# Reading the interface between a minibinder and an acyl-CoA thioesterase

The starting design is a 72-residue minibinder that lays a strand and a helix against an acyl-CoA thioesterase from Halobacteria.

Target sequence: MPYTTEIQVRFRDFDPMRHVNNALYVTYLEQARAAFYDDVVGVPLGEVDTVLAQLEVSYEEAIDEVDSVTVELSVGEVGESSIPMKYEIRAGETRYATARTVQVYVDRETGASRRVPDDHRERLRAGGRD

Starting design: MKFKLTFKLNKKGEYILEFEIGKLDIPIEFVRKIVEAGLRVIKREKVISEEQYKKAEENAEKFLKELEKLLQ

A model of the two together, with the target as the first chain:
């Protein structure tokens, strides 16, 4: 059910305390969302007119001494204009963070919210399996 | 959970920061880097205006200043 993305943890991602810079957790979420759109929705995320109405990250454990992490992404109930998504950042049995985002489809000309296109809605729902 | 960061877009089109700290031993520069990463993600959403982004930066700086006082 969840979409998974494996992300390499590079040597330069570690801070002097030998932990992955917590700022990169947000970047990992974005990478997973972009991969999801490419694979599941079939369009690059950068070509979709959305605003990020909410970004919430709960930091649970510092990432250390791993070569990669997996980001699990699931799509919640697709609204008229909104796409809620949930995330977990993991390696093995360790969960480093959980997160939520809400993206809202908008009209680029007016900035007003607009309905999620039917073809996107179908794919988002199939990807979330709800 | 050690801490939670939330960026939320309000009805005025402004991003509001919420930050919950489970422990007060987190260096302020660490928090600043996290906030800056969140702002970069928000800016990459192409529909956000320069005014909306500037306001988000102002709110983030106010938050960081208040947090720095608390940690002293």

The binder's first strand pairs with a target strand through backbone hydrogen bonds to A53, L55, V57 and Y59. Its first helix lies along target N22, A23, V26, E30 and R33, and the following loop reaches target D49 and V106.

All structures and binding changes here are computed, not measured. Every mutation is in the binder, and each variant is built from and compared with the best design so far.

## 1. F3→A

Is F3→A an upgrade?

Prediction: No, more of a sidegrade. This first-strand position loses its side-chain contact with target Y59 but keeps the backbone hydrogen bond, which suggests the ring is dispensable. The starting design stays.

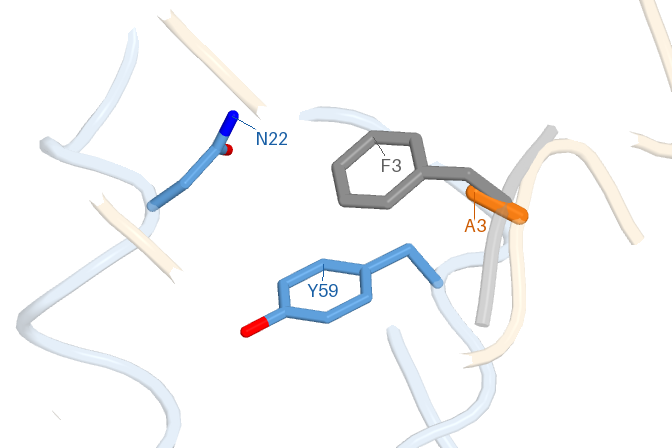
F3→A beside target N22 and Y59, with the old side chain gray, the new one orange and target residues blue. Here and below, any dashes link polar atoms that lie close in one sampled model; the text goes by what most predictions agree on, which may be fewer bonds.

## 2. F7→R

Is F7→R an upgrade over the best design so far for binding?

Prediction: No, it's a large downgrade. In the first strand, F7 rests against target L55 and pairs with its backbone. With arginine, the binder cannot be placed reliably, perhaps because a charge suits this nonpolar spot poorly.

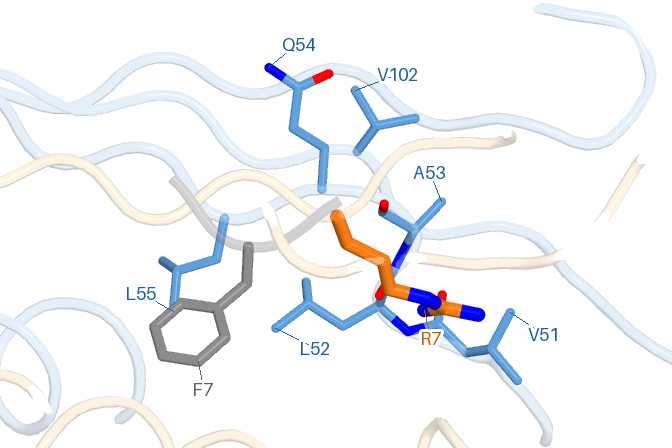
F7→R laid onto the earlier pose, near target L52, A53 and L55.

## 3. V47→L

Where does V47→L stand relative to the best design so far?

Prediction: Level with it. In the loop after the first helix, leucine keeps valine's contacts with target D49 and V106 and also reaches T50. The extra reach brings no evident benefit, so valine stays.

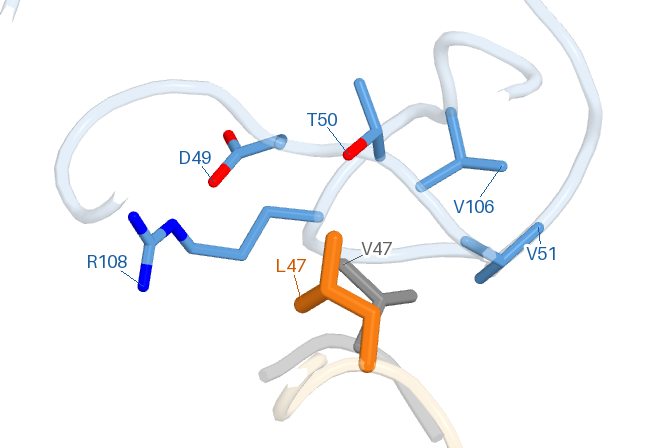
V47→L beside target D49, T50 and V106.

## 4. F30→D and A37→G

Tighter or looser binding after F30→D and A37→G?

Prediction: Much tighter. Both sit in the first helix. F30 leans on target N22, whereas D30 forms a hydrogen bond with it involving the backbone. A37 rests on target A23, whereas G37 only grazes A23 and V26. Binder I34 also shifts from target Y59 to Y25 and V57.

Smaller side chains may let the helix settle better, though neither mutation can be credited alone. Both are carried forward.

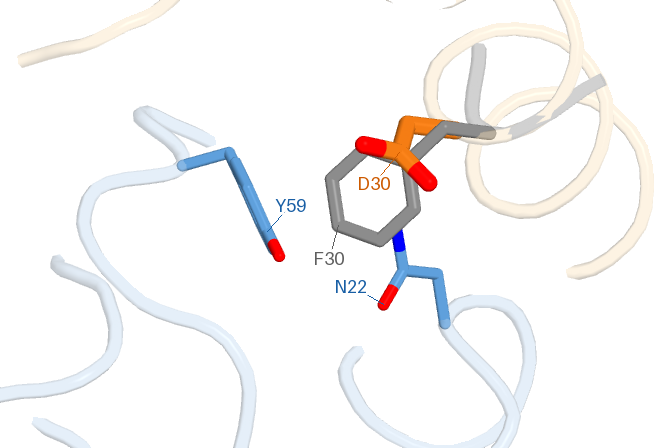
F30→D near target N22 and Y59, with the old binder laid onto the new pose.

## 5. K4→F

How does K4→F affect affinity for the target?

Prediction: Affinity decreases sharply. K4 lies across target E56 and S58 from the first strand, and the variant has no dependable bound arrangement. This polar, acidic patch plausibly prefers a flexible, positive side chain to an aromatic ring.

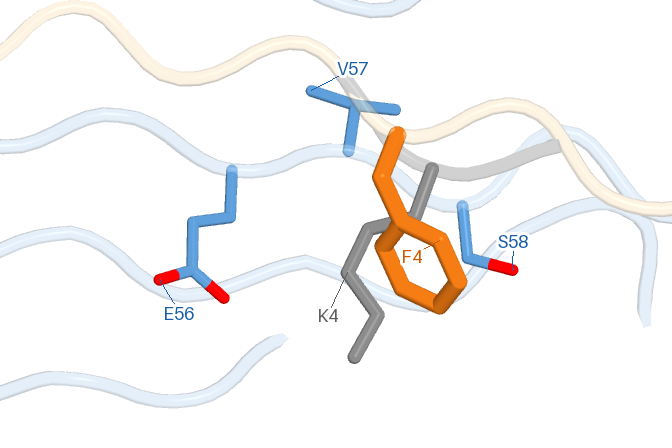
K4→F beside target E56, V57 and S58.

## 6. V41→L

Is V41→L an upgrade?

Prediction: No, a large downgrade. In the first helix, V41 meets target V26 and E30. Leucine adds L52 and L55, but binder I34 loses target Y25 and V57, and binder T6 loses target E56. The larger side chain may act as a wedge, gaining local contact while disturbing the wider fit.

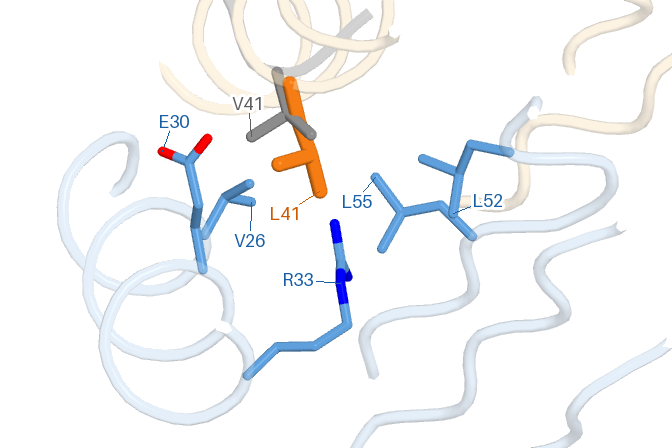
V41→L among target V26, E30, L52 and L55.

## 7. R44→V and E45→W

Do R44→V and E45→W together improve on the best design so far?

Prediction: No, they are a large downgrade. At the end of the first helix, R44 forms a salt bridge with target E30, while valine makes no lasting contact. E45 touches target L52, and tryptophan adds R33 and T50. The lost charge pair, the added bulk or both could be responsible.

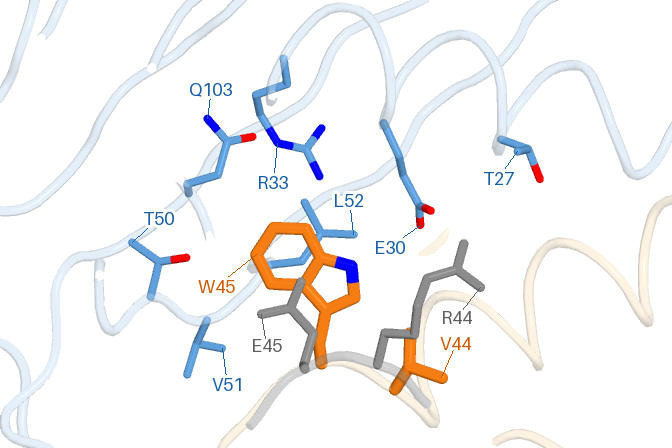
R44→V and E45→W near target E30, R33, T50 and L52.

## 8. K2→H and G37→Y

Where does the variant with K2→H and G37→Y stand?

Prediction: Far behind the best design so far. Beforehand, first-strand K2 pairs with target Y59, and first-helix G37 skims target A23 and V26. The variant's placement is too uncertain to read contacts from. Tyrosine may crowd the facing helices, although histidine could contribute too.

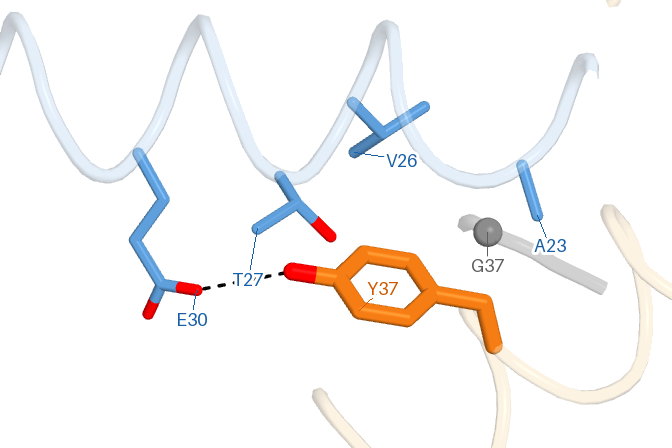
G37→Y beside target A23, V26, T27 and E30.

## 9. K33→N

Tighter or looser binding after K33→N?

Prediction: Neither, really. Lysine and asparagine both touch target N22 from the first helix, so this contact seems not to need a positive charge. K33 stays.

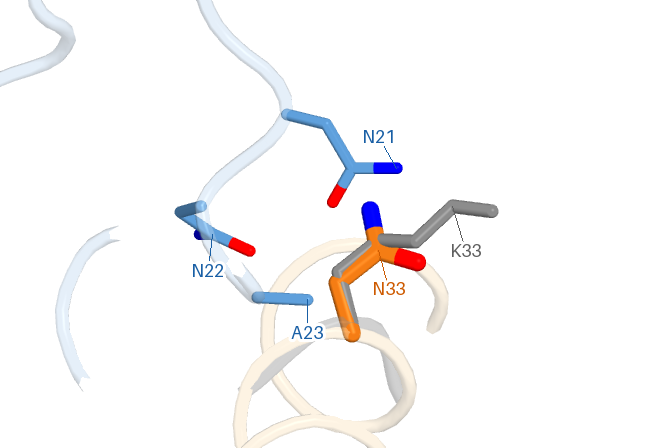
K33→N beside target N21, N22 and A23.

## 10. K46→S

What does K46→S do to affinity?

Prediction: Affinity increases. In the loop, K46 only brushes target G46 and R108. Serine nestles against target V51 and hydrogen-bonds to the backbone of L52. A short polar side chain probably anchors the loop, and removing a positive charge near target R108 may also help. S46 is carried forward.

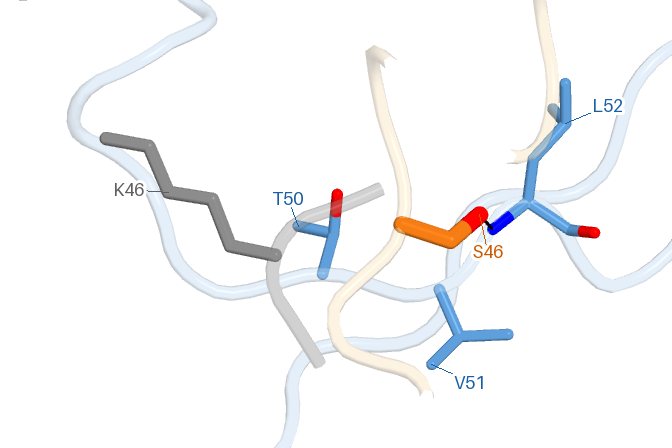
K46→S near target T50, V51 and L52, with the old binder laid onto the new pose.

## 11. K33→L

Is K33→L an upgrade?

Prediction: No, a sidegrade. Lysine now makes only glancing contact with target N21 and A23, and leucine does the same. A nonpolar side chain apparently finds little to grip from this helix position, so K33 remains.

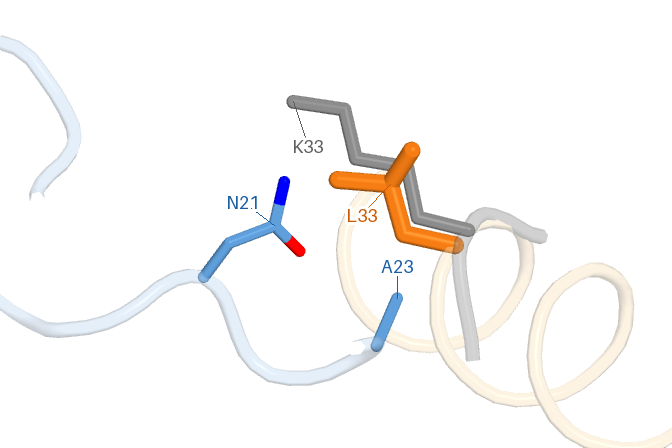
K33→L beside target N21 and A23.

## 12. Y53→F

Is Y53→F an upgrade over the best design so far for binding?

Prediction: No, it's a sideways move. This second-helix position has no persistent target contact with or without its hydroxyl. Binder M1 loses target S58, and binder K2 its backbone bond to target Y59, at no apparent cost. Y53 stays.

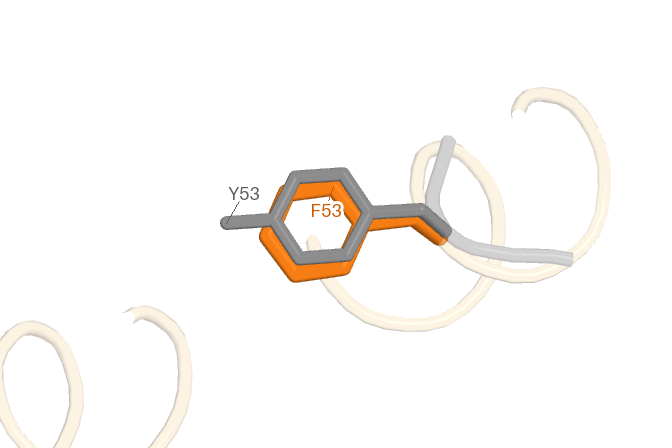
Y53→F, with no target residue close enough to draw.

## 13. Y15→W

Where does Y15→W stand against the best design so far?

Prediction: Far behind. From the second strand, Y15 hydrogen-bonds to the backbone of target L52. Tryptophan instead leans on target A53, and first-strand contacts with target E56, S58 and Y59 fall away. Tyrosine's hydroxyl likely supplies an anchor that the larger ring cannot reproduce.

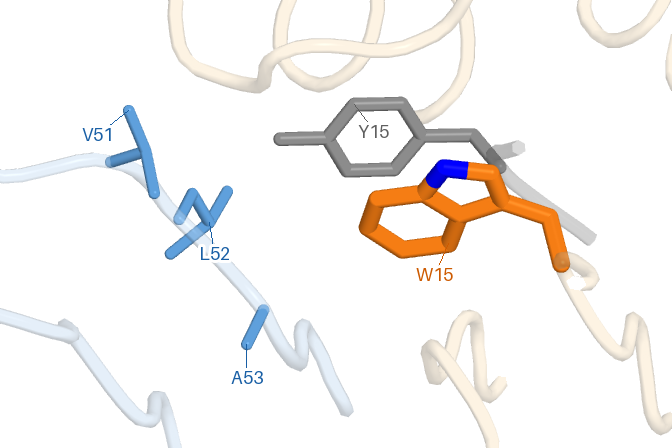
Y15→W beside target V51, L52 and A53.

## 14. L9→S and E45→R

Tighter or looser binding after L9→S and E45→R?

Prediction: Looser. In the first strand, serine preserves leucine's backbone bond and contact with target A53. In the first helix, arginine trades a salt bridge to target R33 for one to E30, removes a like-charge pairing and adds a hydrogen bond to target T50. These changes look reasonable, so the contacts do not explain the decline or show which mutation causes it.

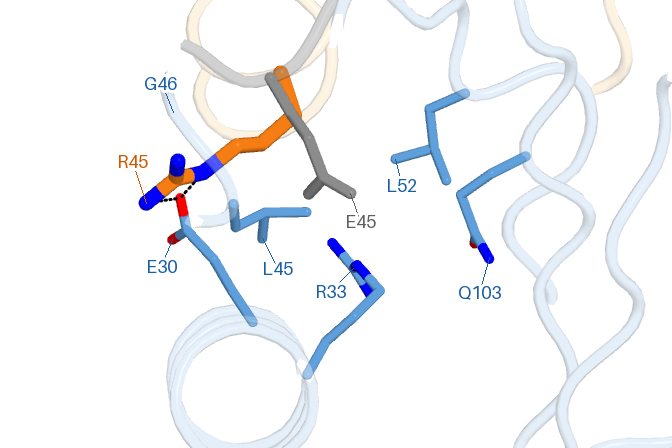
E45→R near target E30, R33 and L45.

## 15. L5→K

How does L5→K affect affinity?

Prediction: Affinity decreases sharply. The first strand keeps its backbone bond to target V57, so that contact does not explain the loss. A likely cause is the cost of placing a charge among largely nonpolar neighbors, including target V26, L55 and V57.

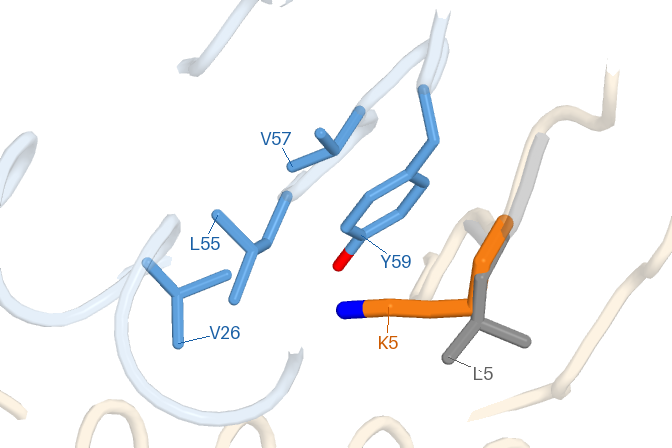
L5→K among target V26, L55, V57 and Y59.

## 16. I34→M

Is I34→M an upgrade?

Prediction: Yes, an upgrade. In the first helix, I34 touches target N22 and Y59. Methionine holds both and also reaches Y25 and V57, while binder D30 regains its hydrogen bond to target N22. A flexible, unbranched side chain seems to fill this pocket more completely. M34 is carried forward.

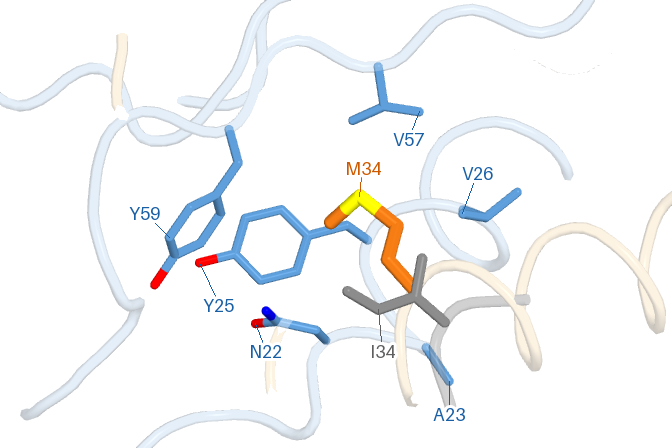
I34→M among target N22, Y25, V57 and Y59.

## 17. K33→I and S46→R

Are K33→I and S46→R an upgrade over the best design so far?

Prediction: No, a large downgrade. In the first helix, isoleucine touches target N22 and A23 but lacks K33's backbone bond to A23. In the loop, arginine gives up serine's bond to target L52 and merely grazes G46 and T50. The earlier preference for serine over lysine casts suspicion on arginine, but this pair does not isolate it.

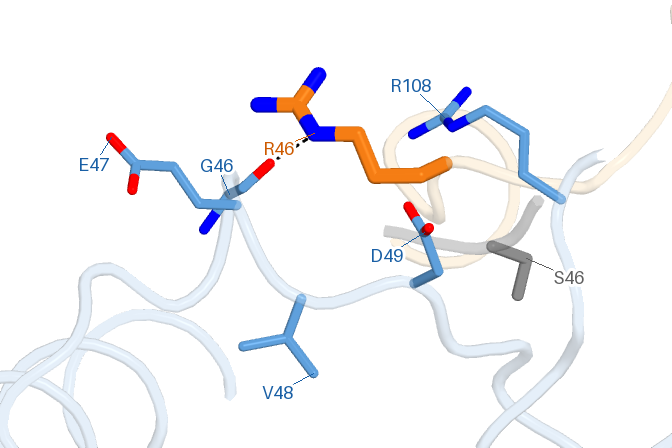
S46→R near target G46, D49 and R108, with the old binder laid onto the new pose.

## 18. F7→M and K8→R

Where does the variant with F7→M and K8→R stand?

Prediction: Level with the best design so far. Methionine keeps the first strand's backbone bond to target L55 but loses the ring's packing. K8 rests on target Q54, while arginine only skims A53 and Q54. Considered alongside F7→R, this suggests position 7 needs nonpolar character more than a ring. Neither mutation is kept.

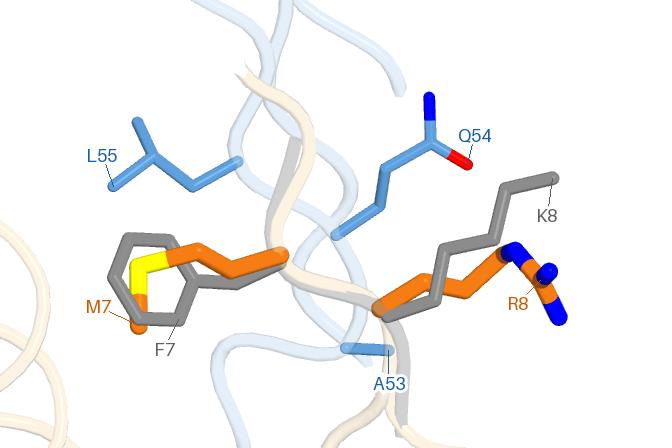
F7→M and K8→R beside target A53, Q54 and L55.

## 19. V47→W

Tighter or looser binding after V47→W?

Prediction: Neither, really. Tryptophan keeps the loop's backbone bond to target T50 and its contacts with V106 and R108, exchanging packing against D49 and T50 for G111. As with leucine, extra bulk seems tolerated but unrewarded, and V47 stays.

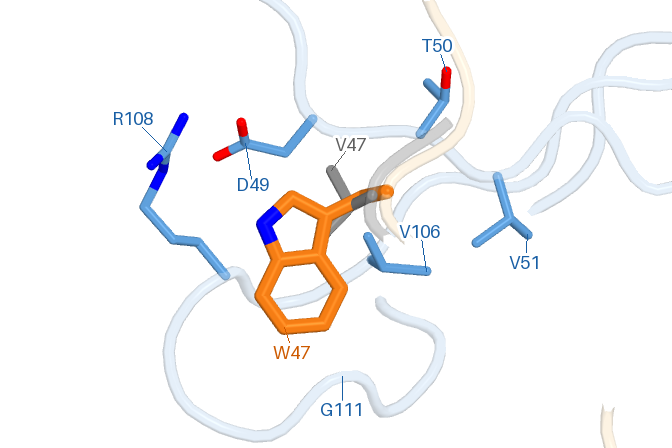
V47→W near target T50, V106, R108 and G111.

## The final design

The best design overall is variant 16, carrying F30→D, I34→M, A37→G and K46→S. It is predicted to bind far better than the starting design, and its interface is modelled with confidence.

Final sequence: MKFKLTFKLNKKGEYILEFEIGKLDIPIEDVRKMVEGGLRVIKRESVISEEQYKKAEENAEKFLKELEKLLQ

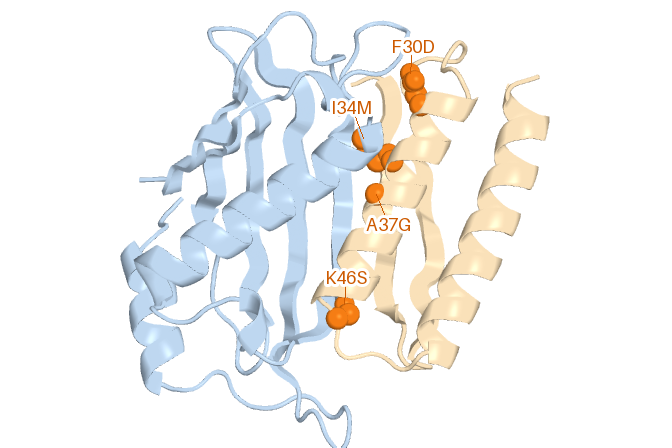
The final complex, with the target pale blue, the binder pale orange and side chains that differ from the start as orange spheres.

## What this target wants from a binder

The predictions favor a binder strand paired along target A53 to Y59. Backbone bonds alone appear insufficient: the better designs keep nonpolar side chains at binder positions 5 and 7, and lysine at 4 beside target E56.

Along the binder's first helix, they favor a close fit, with flexible methionine at 34, compact valine at 41, and the combination of aspartate at 30 and glycine at 37. Binder R44 and E45 offer complementary charges to target E30 and R33, though neither is tested alone. The backbone of target L52 appears to be an important anchor, served by the hydroxyl-bearing binder residues Y15 and S46.

Binder positions 3, 33, 47 and 53 tolerate the single mutations tried. The predictions argue against positive charge at 5, 7 or 46, phenylalanine at 4, tryptophan at 15, leucine at 41 and, less certainly, bulk at 37. Added contact seems to help only when the rest of the interface stays well seated.